# Binder edits against a putative bacterial 3-methyladenine DNA glycosylase

A loop tyrosine, flanked in sequence by a glutamine and an arginine, is the most distinctive residue of this site on a putative bacterial 3-methyladenine DNA glycosylase. Beside it lie strands rich in leucine, isoleucine and valine, with charged residues nearby. The binder is an 83-residue minibinder. All structures and binding effects here are model predictions, and experiments could show otherwise.

Target sequence: MNHLFFRQDTVELARKLLGCLLIHRTPDGVAGGMIVETEAYVGAIDKACHAYRNRSERTEIMYHDGGYAYVYFIYGMHYCFNVVTGPEGEGNAVLIRALEPVIGLDLMRKRRRMNQLRNLCSGPGKVCQALDITKNEYGLDLCNADSPLRLIQYRYIPDAKIGASPRINVAYAGEAAAWPWRFYVKDNPYVSIIGS

Starting binder: RSLEDQIIFRDDDGDIDDELRSLFAIVYFLVPPSQKADFAKAIRKYLTPDGVLTRKSLRRFYDKYKKTFGAEEGFAELEQRLR

Computed backbone of the complex, before any changes:
């Protein structure tokens, strides 16, 4: 996938990234999983988006061309990994909320201190802990062939298998809280909230 | 450029095979950086003159090289889906 692919509409990309492999090479080994849950954030209109009327040192990467990594830390909780989307100058991203584990399962179990496969990557903080994604990956070019963190097309998810719902924990966002901008693979046990 | 962007992947009917491309890309990513040049040299022997790799050719490559380049998890995934 190249930068042109990531310039597409953010909501459409949140759907299209389902079934892609997110994979990270670290000194400890390689870990990766199939994306099963995403959320779209559009800075121009969305009060839930970090870039909504807010261009700062933290959110600067969101205004770059599509295809860069945006990683941030939620104080006292965990990291979240996002893919920057849309053309340069727009503050848009897709949050990767959950993976089905595929590569490096023993490494993920070690990092997560968890043996249960369904609990390795079933939430945005779990994704980052399982794959060892931290602020060190902020600003990585996900389209660079030499990048240790990449997205690879893996499985096709037909539209009939894609669920949509409001995003998680965005009640403060006014009307945007109701927008169906959370996407997930239906009947997949690795999503963060089953039955949504 | 990644190696999978330099190869044409086709199925048994001669159509573009995006699944085969994706499986190959996973294997190539898993090859340690120090071995990627040798991997590329080895796979080129399995391409047609037009740069095409087929399921049959990739299976032959797998059978010969599955333990050579440190990409065993990628090859295990490939084997399961090539059947």
């Amino acid at each position: 996938m190249n930068h042109l692919f990531f310039r597409q509409d953010t909501v459409e990309l949140a759907r299209k990234l389902l079934g892609c492999l997110l994979i990270h090479r670290t000194p400890d080994g390689v870990a990766g999983g199939m994306i099963v849950e995403t959320e779209a954030y559009v800075g121009a209109i969305d009060k839930a988006c970090h870039a909504y009327r807010n261009r700062s040192e933290r959110t600067e990467i969101m205004y770059h061309d599509g295809g860069y990594a945006y990683v941030y830390f939620i104080y006292g909780m965990h990291y979240c990994f996002n893919v920057v989307t849309g053309p340069e100058g727009e503050g848009n991203a897709v949050l990767i909320r959950a993976l089905e584990p595929v590569i490096g399962l023993d490494l993920m179990r070690k990092r997560r201190r968890m043996n249960q496969l369904r609990n390795l990557c079933s939430g945005p903080g779990k994704v980052c802990q399982a794959l060892d994604i931290t602020k060190n990956e902020y600003g990585l070019d996900l389209c660079n062939a030499d990048s240790p963190l990449r997205l690879i097309q893996y499985r096709y998810i037909p539209d009939a298998k894609i669920g949509a719902s409001p995003r998680i924990n965005v009640a403060y966002a006014g009307e945007a809280a109701a927008w169906p901008w959370r996407f997930y693979v239906k009947d997949n046990p690795y999503v963060s909230i089953i039955g949504s | 450029r990644s190696l999978e962007d330099q190869i044409i992947f086709r199925d048994d009917d001669g159509d573009i095979d995006d699944e085969l491309r994706s499986l190959f890309a996973i294997v190539y990513f898993l090859v340690p950086p120090s071995q990627k040049a040798d991997f590329a040299k080895a796979i080129r022997k399995y391409l047609t003159p037009d740069g095409v790799l087929t399921r049959k050719s990739l299976r032959r490559f797998y059978d010969k090289y599955k333990k050579t380049f440190g990409a065993e998890e990628g090859f295990a995934e490939l084997e399961q889906r090539l059947r």

In the starting design, helix 1 lays I26 against target L21, I152 and Y154, and F29 against target I23, R25, V30, P148 and R150. Binder E73, in a loop, contacts target I103 and G104, while E77 on helix 4 engages target Y154 and R155. Binder E4 forms a salt bridge with target R150. Each mutant is made from, and compared with, the best design so far.

## The nonpolar strands and the Y154–R155 loop

R1E+E73M+E77R is computed to be unfavorable. Binder E73 loses its contact with target I103 and its hydrogen bond to the G104 backbone. At position 77, the hydrogen bond and packing with target Y154 disappear, along with the salt bridge to R155, and the N-terminal residue no longer brushes target A145. Placing a positive charge where an acid paired with arginine is a plausible cause, although the edits are not separated.

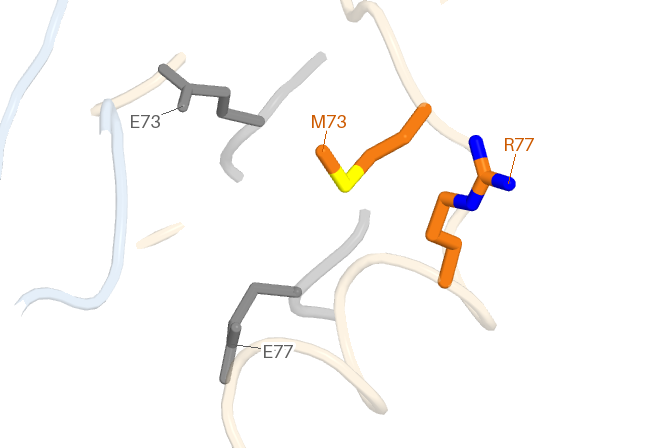
E77R and E73M, with the old binder laid onto the new pose and no target residue close enough to draw; in the close-ups, old side chains are gray, new ones orange and target residues blue. Throughout, dashed lines are the polar contacts of just the one model drawn; the text counts only contacts that most of the models share.

For I26M, the computed effect is unfavorable. The helix 1 isoleucine contacts target L21, I152 and Y154, whereas methionine keeps L21 and exchanges the others for I103. Both side chains are nonpolar, so the difference probably lies in shape, with the branched isoleucine fitting better against I152.

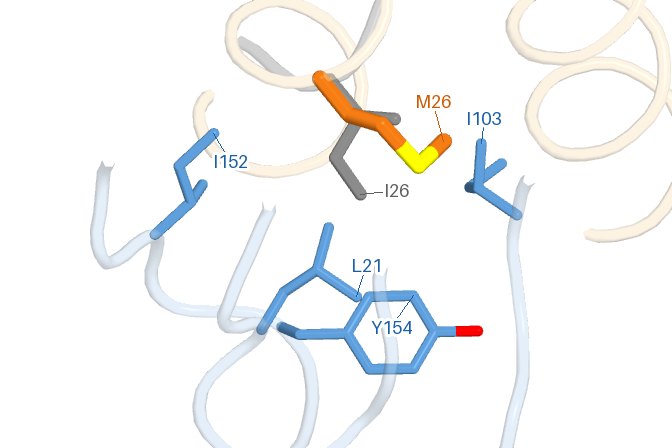
I26M with target L21, I103, I152 and Y154.

The mutant F29W+E73I+R81Q is computed to be strongly unfavorable, and the binder can no longer be placed on the target with confidence. The edits alter the ring lying among target I23, R25, V30, P148 and R150, the loop glutamate by target G104, and the helix 4 arginine that hydrogen-bonds to the target Y154 backbone. Tryptophan may be too large for the phenylalanine's place, but there are no reliable new contacts to support this.

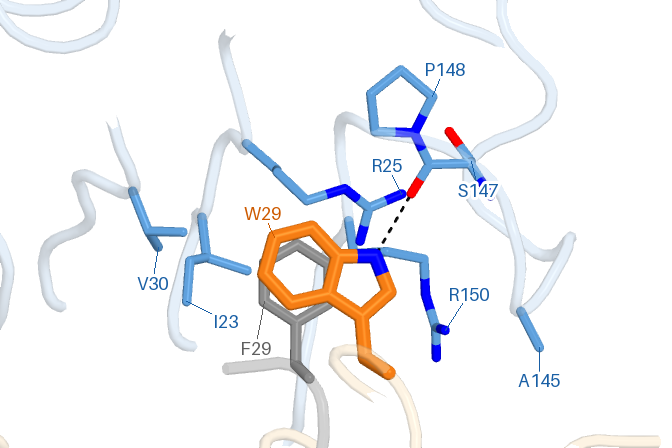
F29W with target I23, R25, V30, A145, S147, P148 and R150.

E77D is computed to be favorable and becomes the best design so far. Aspartate keeps the hydrogen bond to target Y154 and the salt bridge to R155, while giving up packing against the tyrosine. Elsewhere, binder A25 meets target I152, E4 meets target A145, and R81 is no longer close to the like charge of target R155. Binder S22 loses its hydrogen bond to the target Q153 backbone, and E73 leaves target I103. The shorter acid may hold the same polar partners with less flexibility.

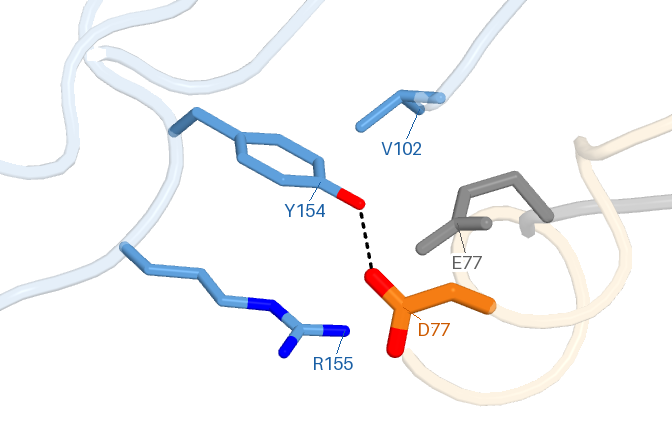
E77D with target V102, Y154 and R155.

## The binder loop before helix 4

E73Q is computed to be neutral and is not kept. In the D77 background, binder E73 lies near target D106, another negative charge. Glutamine removes that pairing but only grazes target I103, which suggests that relieving the repulsion is worth little by itself.

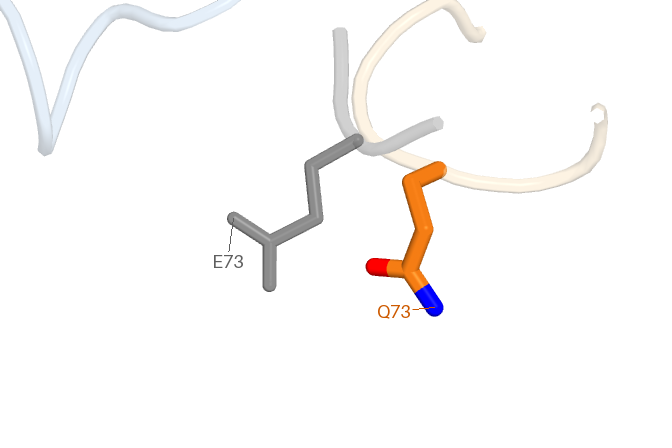
E73Q, with the old binder laid onto the new pose and no target residue near enough to be drawn.

The pair A71L+E73Q is computed to be favorable, and both edits are carried forward. Q73 again removes the like charge near target D106 and lightly touches target R25, V30, I103 and G104. Binder F75 gains contact with target V102 and Y154, and Y28 takes over from E4 against target A145. Since E73Q alone is neutral, the gain points to A71L or to the combination. Neither alanine nor leucine at 71 makes steady contact with the target, so the effect may be indirect, through the conformation of the loop.

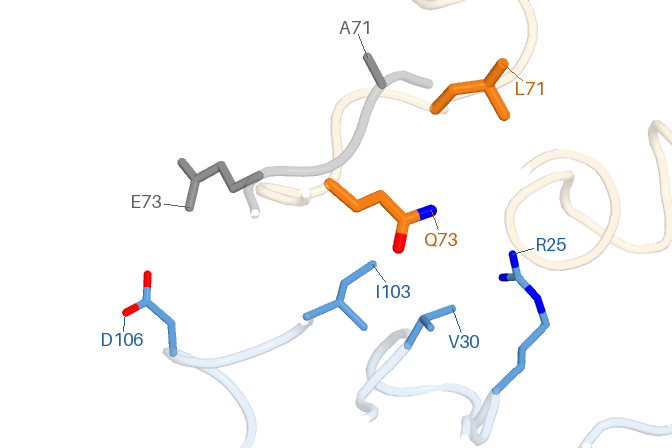
E73Q and A71L with target R25, V30, I103 and D106.

## Helices 1 and 2 along target R25 and D146

A25I+L30S+P33K is computed to be strongly unfavorable. Binder I25 still contacts target I152, but S30 lacks the backbone hydrogen bond that L30 makes to target R25 and only skims target V30. In helix 2, P33 rests against target R25, whereas K33 just reaches D146. The pose shifts, taking binder I26 off target I152 and Y28 off target A145. Extra bulk at 25 and the lost hold on the target arginine could each contribute.

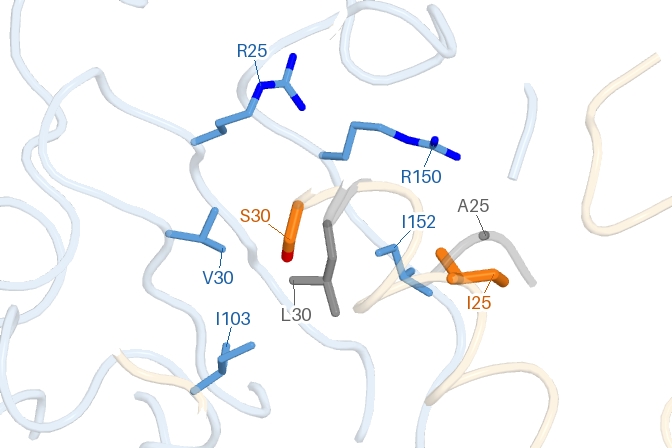
L30S and A25I with target R25, V30, I103, R150 and I152.

A strongly unfavorable effect is computed for I26T+K36E. Threonine is branched like isoleucine but smaller and polar, and it loses target L21 while hardly reaching I152. The charge reversal at 36 on helix 2 removes a salt bridge to target D146. Binder Y28 also loses target A145 and D146, and L30 loses its hydrogen bond to target R25. Both a nonpolar contact and a charge pair suffer, and their shares of the cost are unknown.

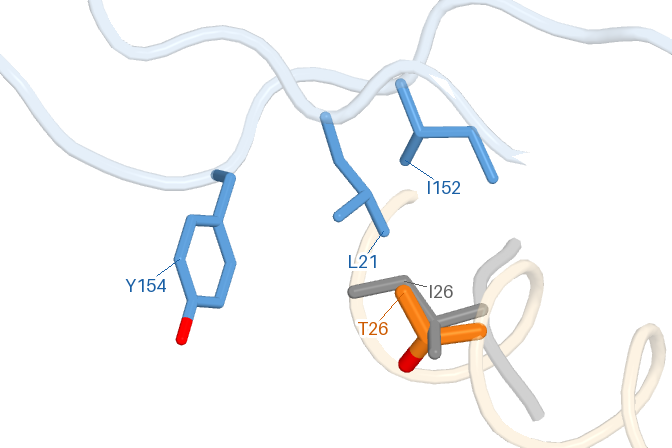
I26T with target L21, I152 and Y154.

K36R+K41A+E72D is computed to be favorable, making this mutant the best design so far. Arginine preserves the salt bridge to target D146, though it also sits near the positive target R25. Binder positions 41 and 72 make no steady target contact before or after, and E4 loses its salt bridge to target R150. These contacts do not explain the gain, and no single edit can be credited.

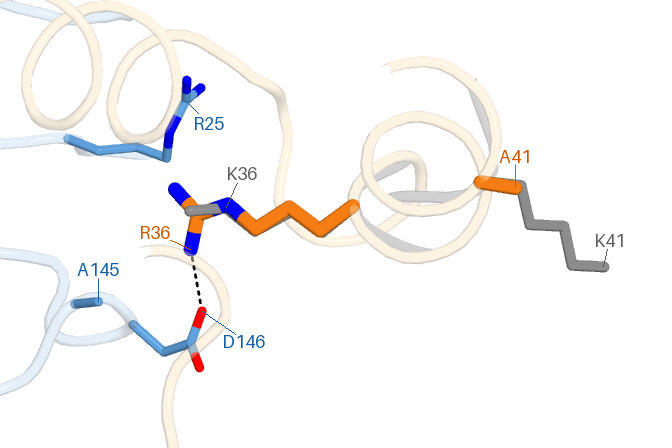
K36R and K41A with target R25, A145 and D146.

## The patch between target L21 and Y154

P32D+F75S is computed to be unfavorable. Binder P32, in the loop after helix 1, makes only glancing contact with target R25, and aspartate turns this into a salt bridge. Binder E4 regains target R150, and L30 contacts target I103. However, the F75 ring spans target V102, I103 and Y154, of which serine retains only V102. The added charge pairs apparently do not make up for the lost nonpolar contact.

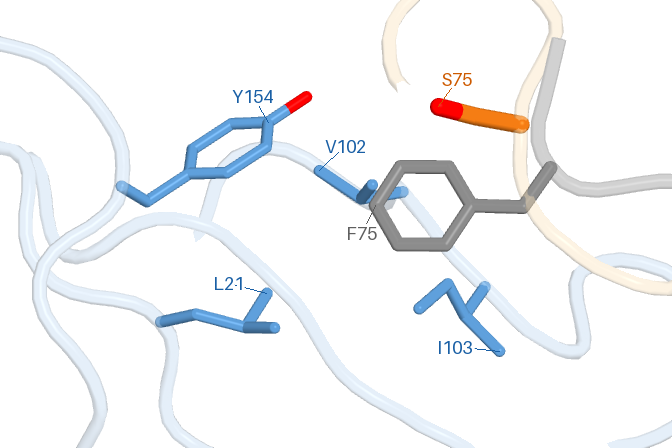
F75S with target L21, V102, I103 and Y154.

For I26W+D77L, the computed outcome is strongly unfavorable. Tryptophan keeps target L21 but trades I152 for Y154. Leucine can form neither the aspartate's hydrogen bond to target Y154 nor its salt bridge to R155, and it makes only faint contact with V102 and Y154. Binder F75 also comes away from those residues, although E4 regains target R150. Crowding at 26 and the missing acid at 77 are both plausible causes.

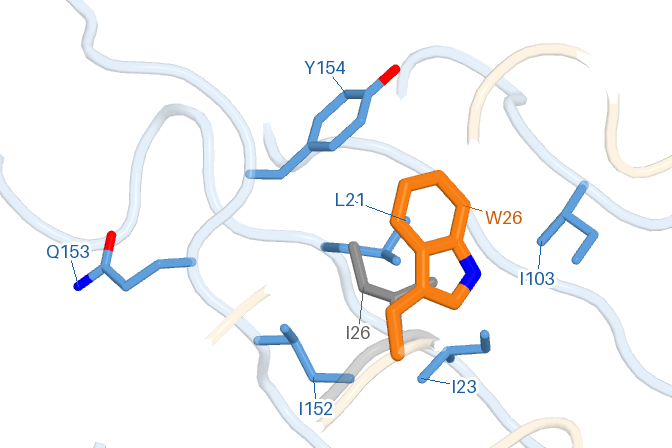
I26W with target L21, I23, I103, I152, Q153 and Y154.

F75S alone is computed to be unfavorable. Serine again keeps target V102 and loses I103 and Y154, with no other contacts gained or lost. This isolates a cost at binder position 75, probably because a small polar side chain cannot cover the nonpolar surface that phenylalanine does.

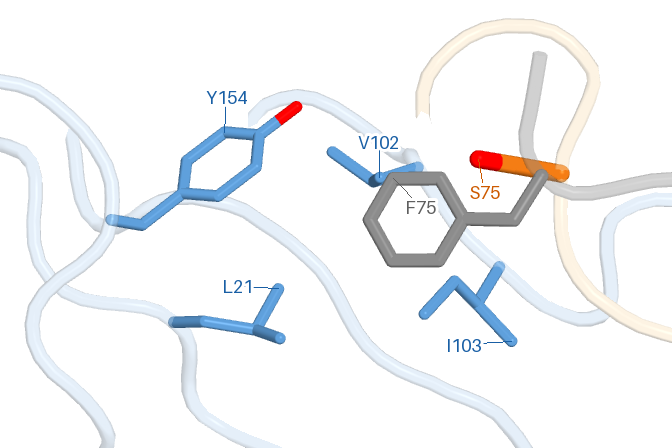
The single edit F75S with target L21, V102, I103 and Y154.

The edit I26F is computed to be unfavorable. Phenylalanine retains target L21 and adds I23 and I103 but loses I152, while binder E4 regains target R150. Methionine, tryptophan and phenylalanine all leave I152, and threonine scarcely reaches it. This pattern suggests that fit against I152 matters more than touching additional nonpolar residues.

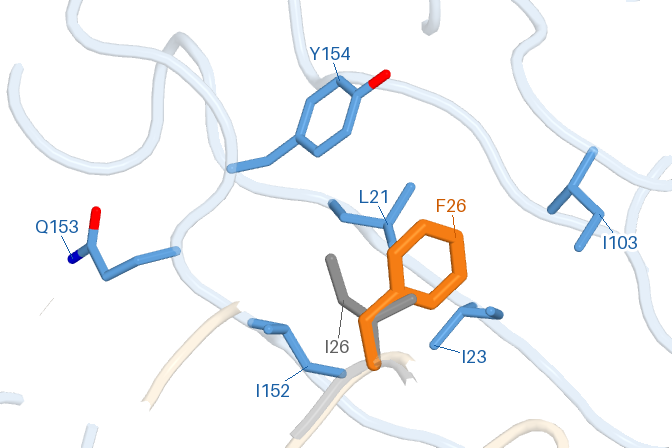
I26F with target L21, I23, I103, I152, Q153 and Y154.

## The target loop around A145

Y28W+L30M+R36N is computed to be unfavorable. Binder Y28 contacts target A145 and hydrogen-bonds to D146, whereas tryptophan makes no steady contact. Asparagine at 36 gives up the salt bridge to D146, and M30 contacts target I103 in place of the backbone hydrogen bond to R25. Binder G74 and R81 gain hydrogen bonds to target G104 and Y154, respectively, but F75 and D77 lose their hold on Y154 and A25 leaves target I152. Leaving D146 without these partners may account for part of the loss.

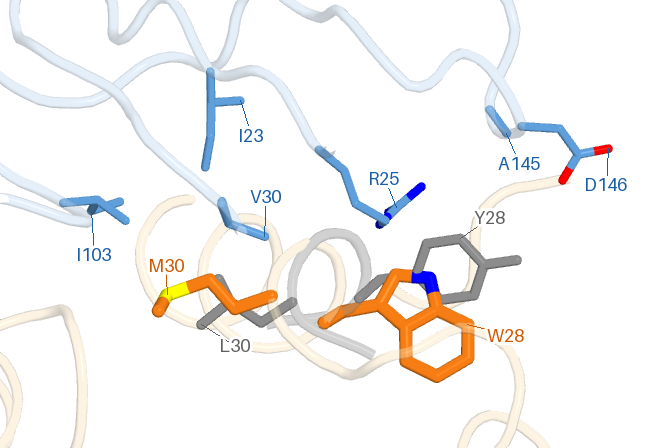
L30M and Y28W with target I23, R25, V30, I103, A145 and D146.

With S2F+F75R, the computed effect is strongly unfavorable. Near the binder's N-terminus, S2 makes no steady contact, while F2 lies against target C143, N144, A145 and R150. Arginine at 75, however, loses target V102, I103 and Y154. Binder Y28 loses target A145 and D146, and L30 its hydrogen bond to target R25, despite new contacts from E4, L30 and R36. The result agrees with a need for nonpolar bulk at 75, though F2 may also displace Y28.

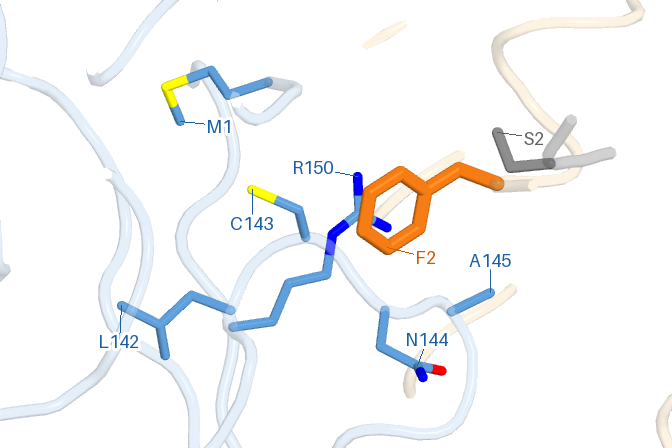
S2F, with the old binder laid onto the new pose, alongside target M1, L142, C143, N144, A145 and R150.

## The whole interface

The best design overall carries K36R+K41A+A71L+E72D+E73Q+E77D. Its computed advantage over the starting design is large, and its interface is predicted with confidence.

Final binder: RSLEDQIIFRDDDGDIDDELRSLFAIVYFLVPPSQRADFAAAIRKYLTPDGVLTRKSLRRFYDKYKKTFGLDQGFADLEQRLR

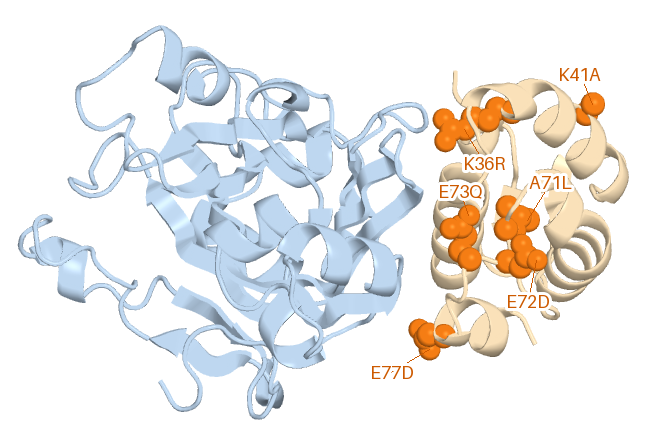
The final complex, with the target in pale blue, the binder in pale orange and the side chains that differ from the start as orange spheres.

The predictions favor a nonpolar center built on binder I26, F29 and F75. Isoleucine suits position 26, against target L21 and I152, better than methionine or phenylalanine. F75 covers target V102, I103 and Y154, where serine is a poorer match. F29 lies among target I23, H24, R25, V30, P148 and R150, although its contribution is never tested alone.

Around this center, the predictions favor an acid at 77 for target Y154 and R155, with aspartate preferred to glutamate. Combined edits also point to a basic residue at 36 and tyrosine at 28 for target D146, and to keeping binder L30 and P33 against target R25. L71 with Q73 is favored, apparently indirectly.

The changes to avoid, by these predictions, are reshaping position 26, putting a polar side chain at 75 and, less certainly, removing or reversing the charges at 36 and 77. Extra peripheral contacts, such as the salt bridge from binder E4 to target R150, do not appear to compensate for a poorer fit at the center.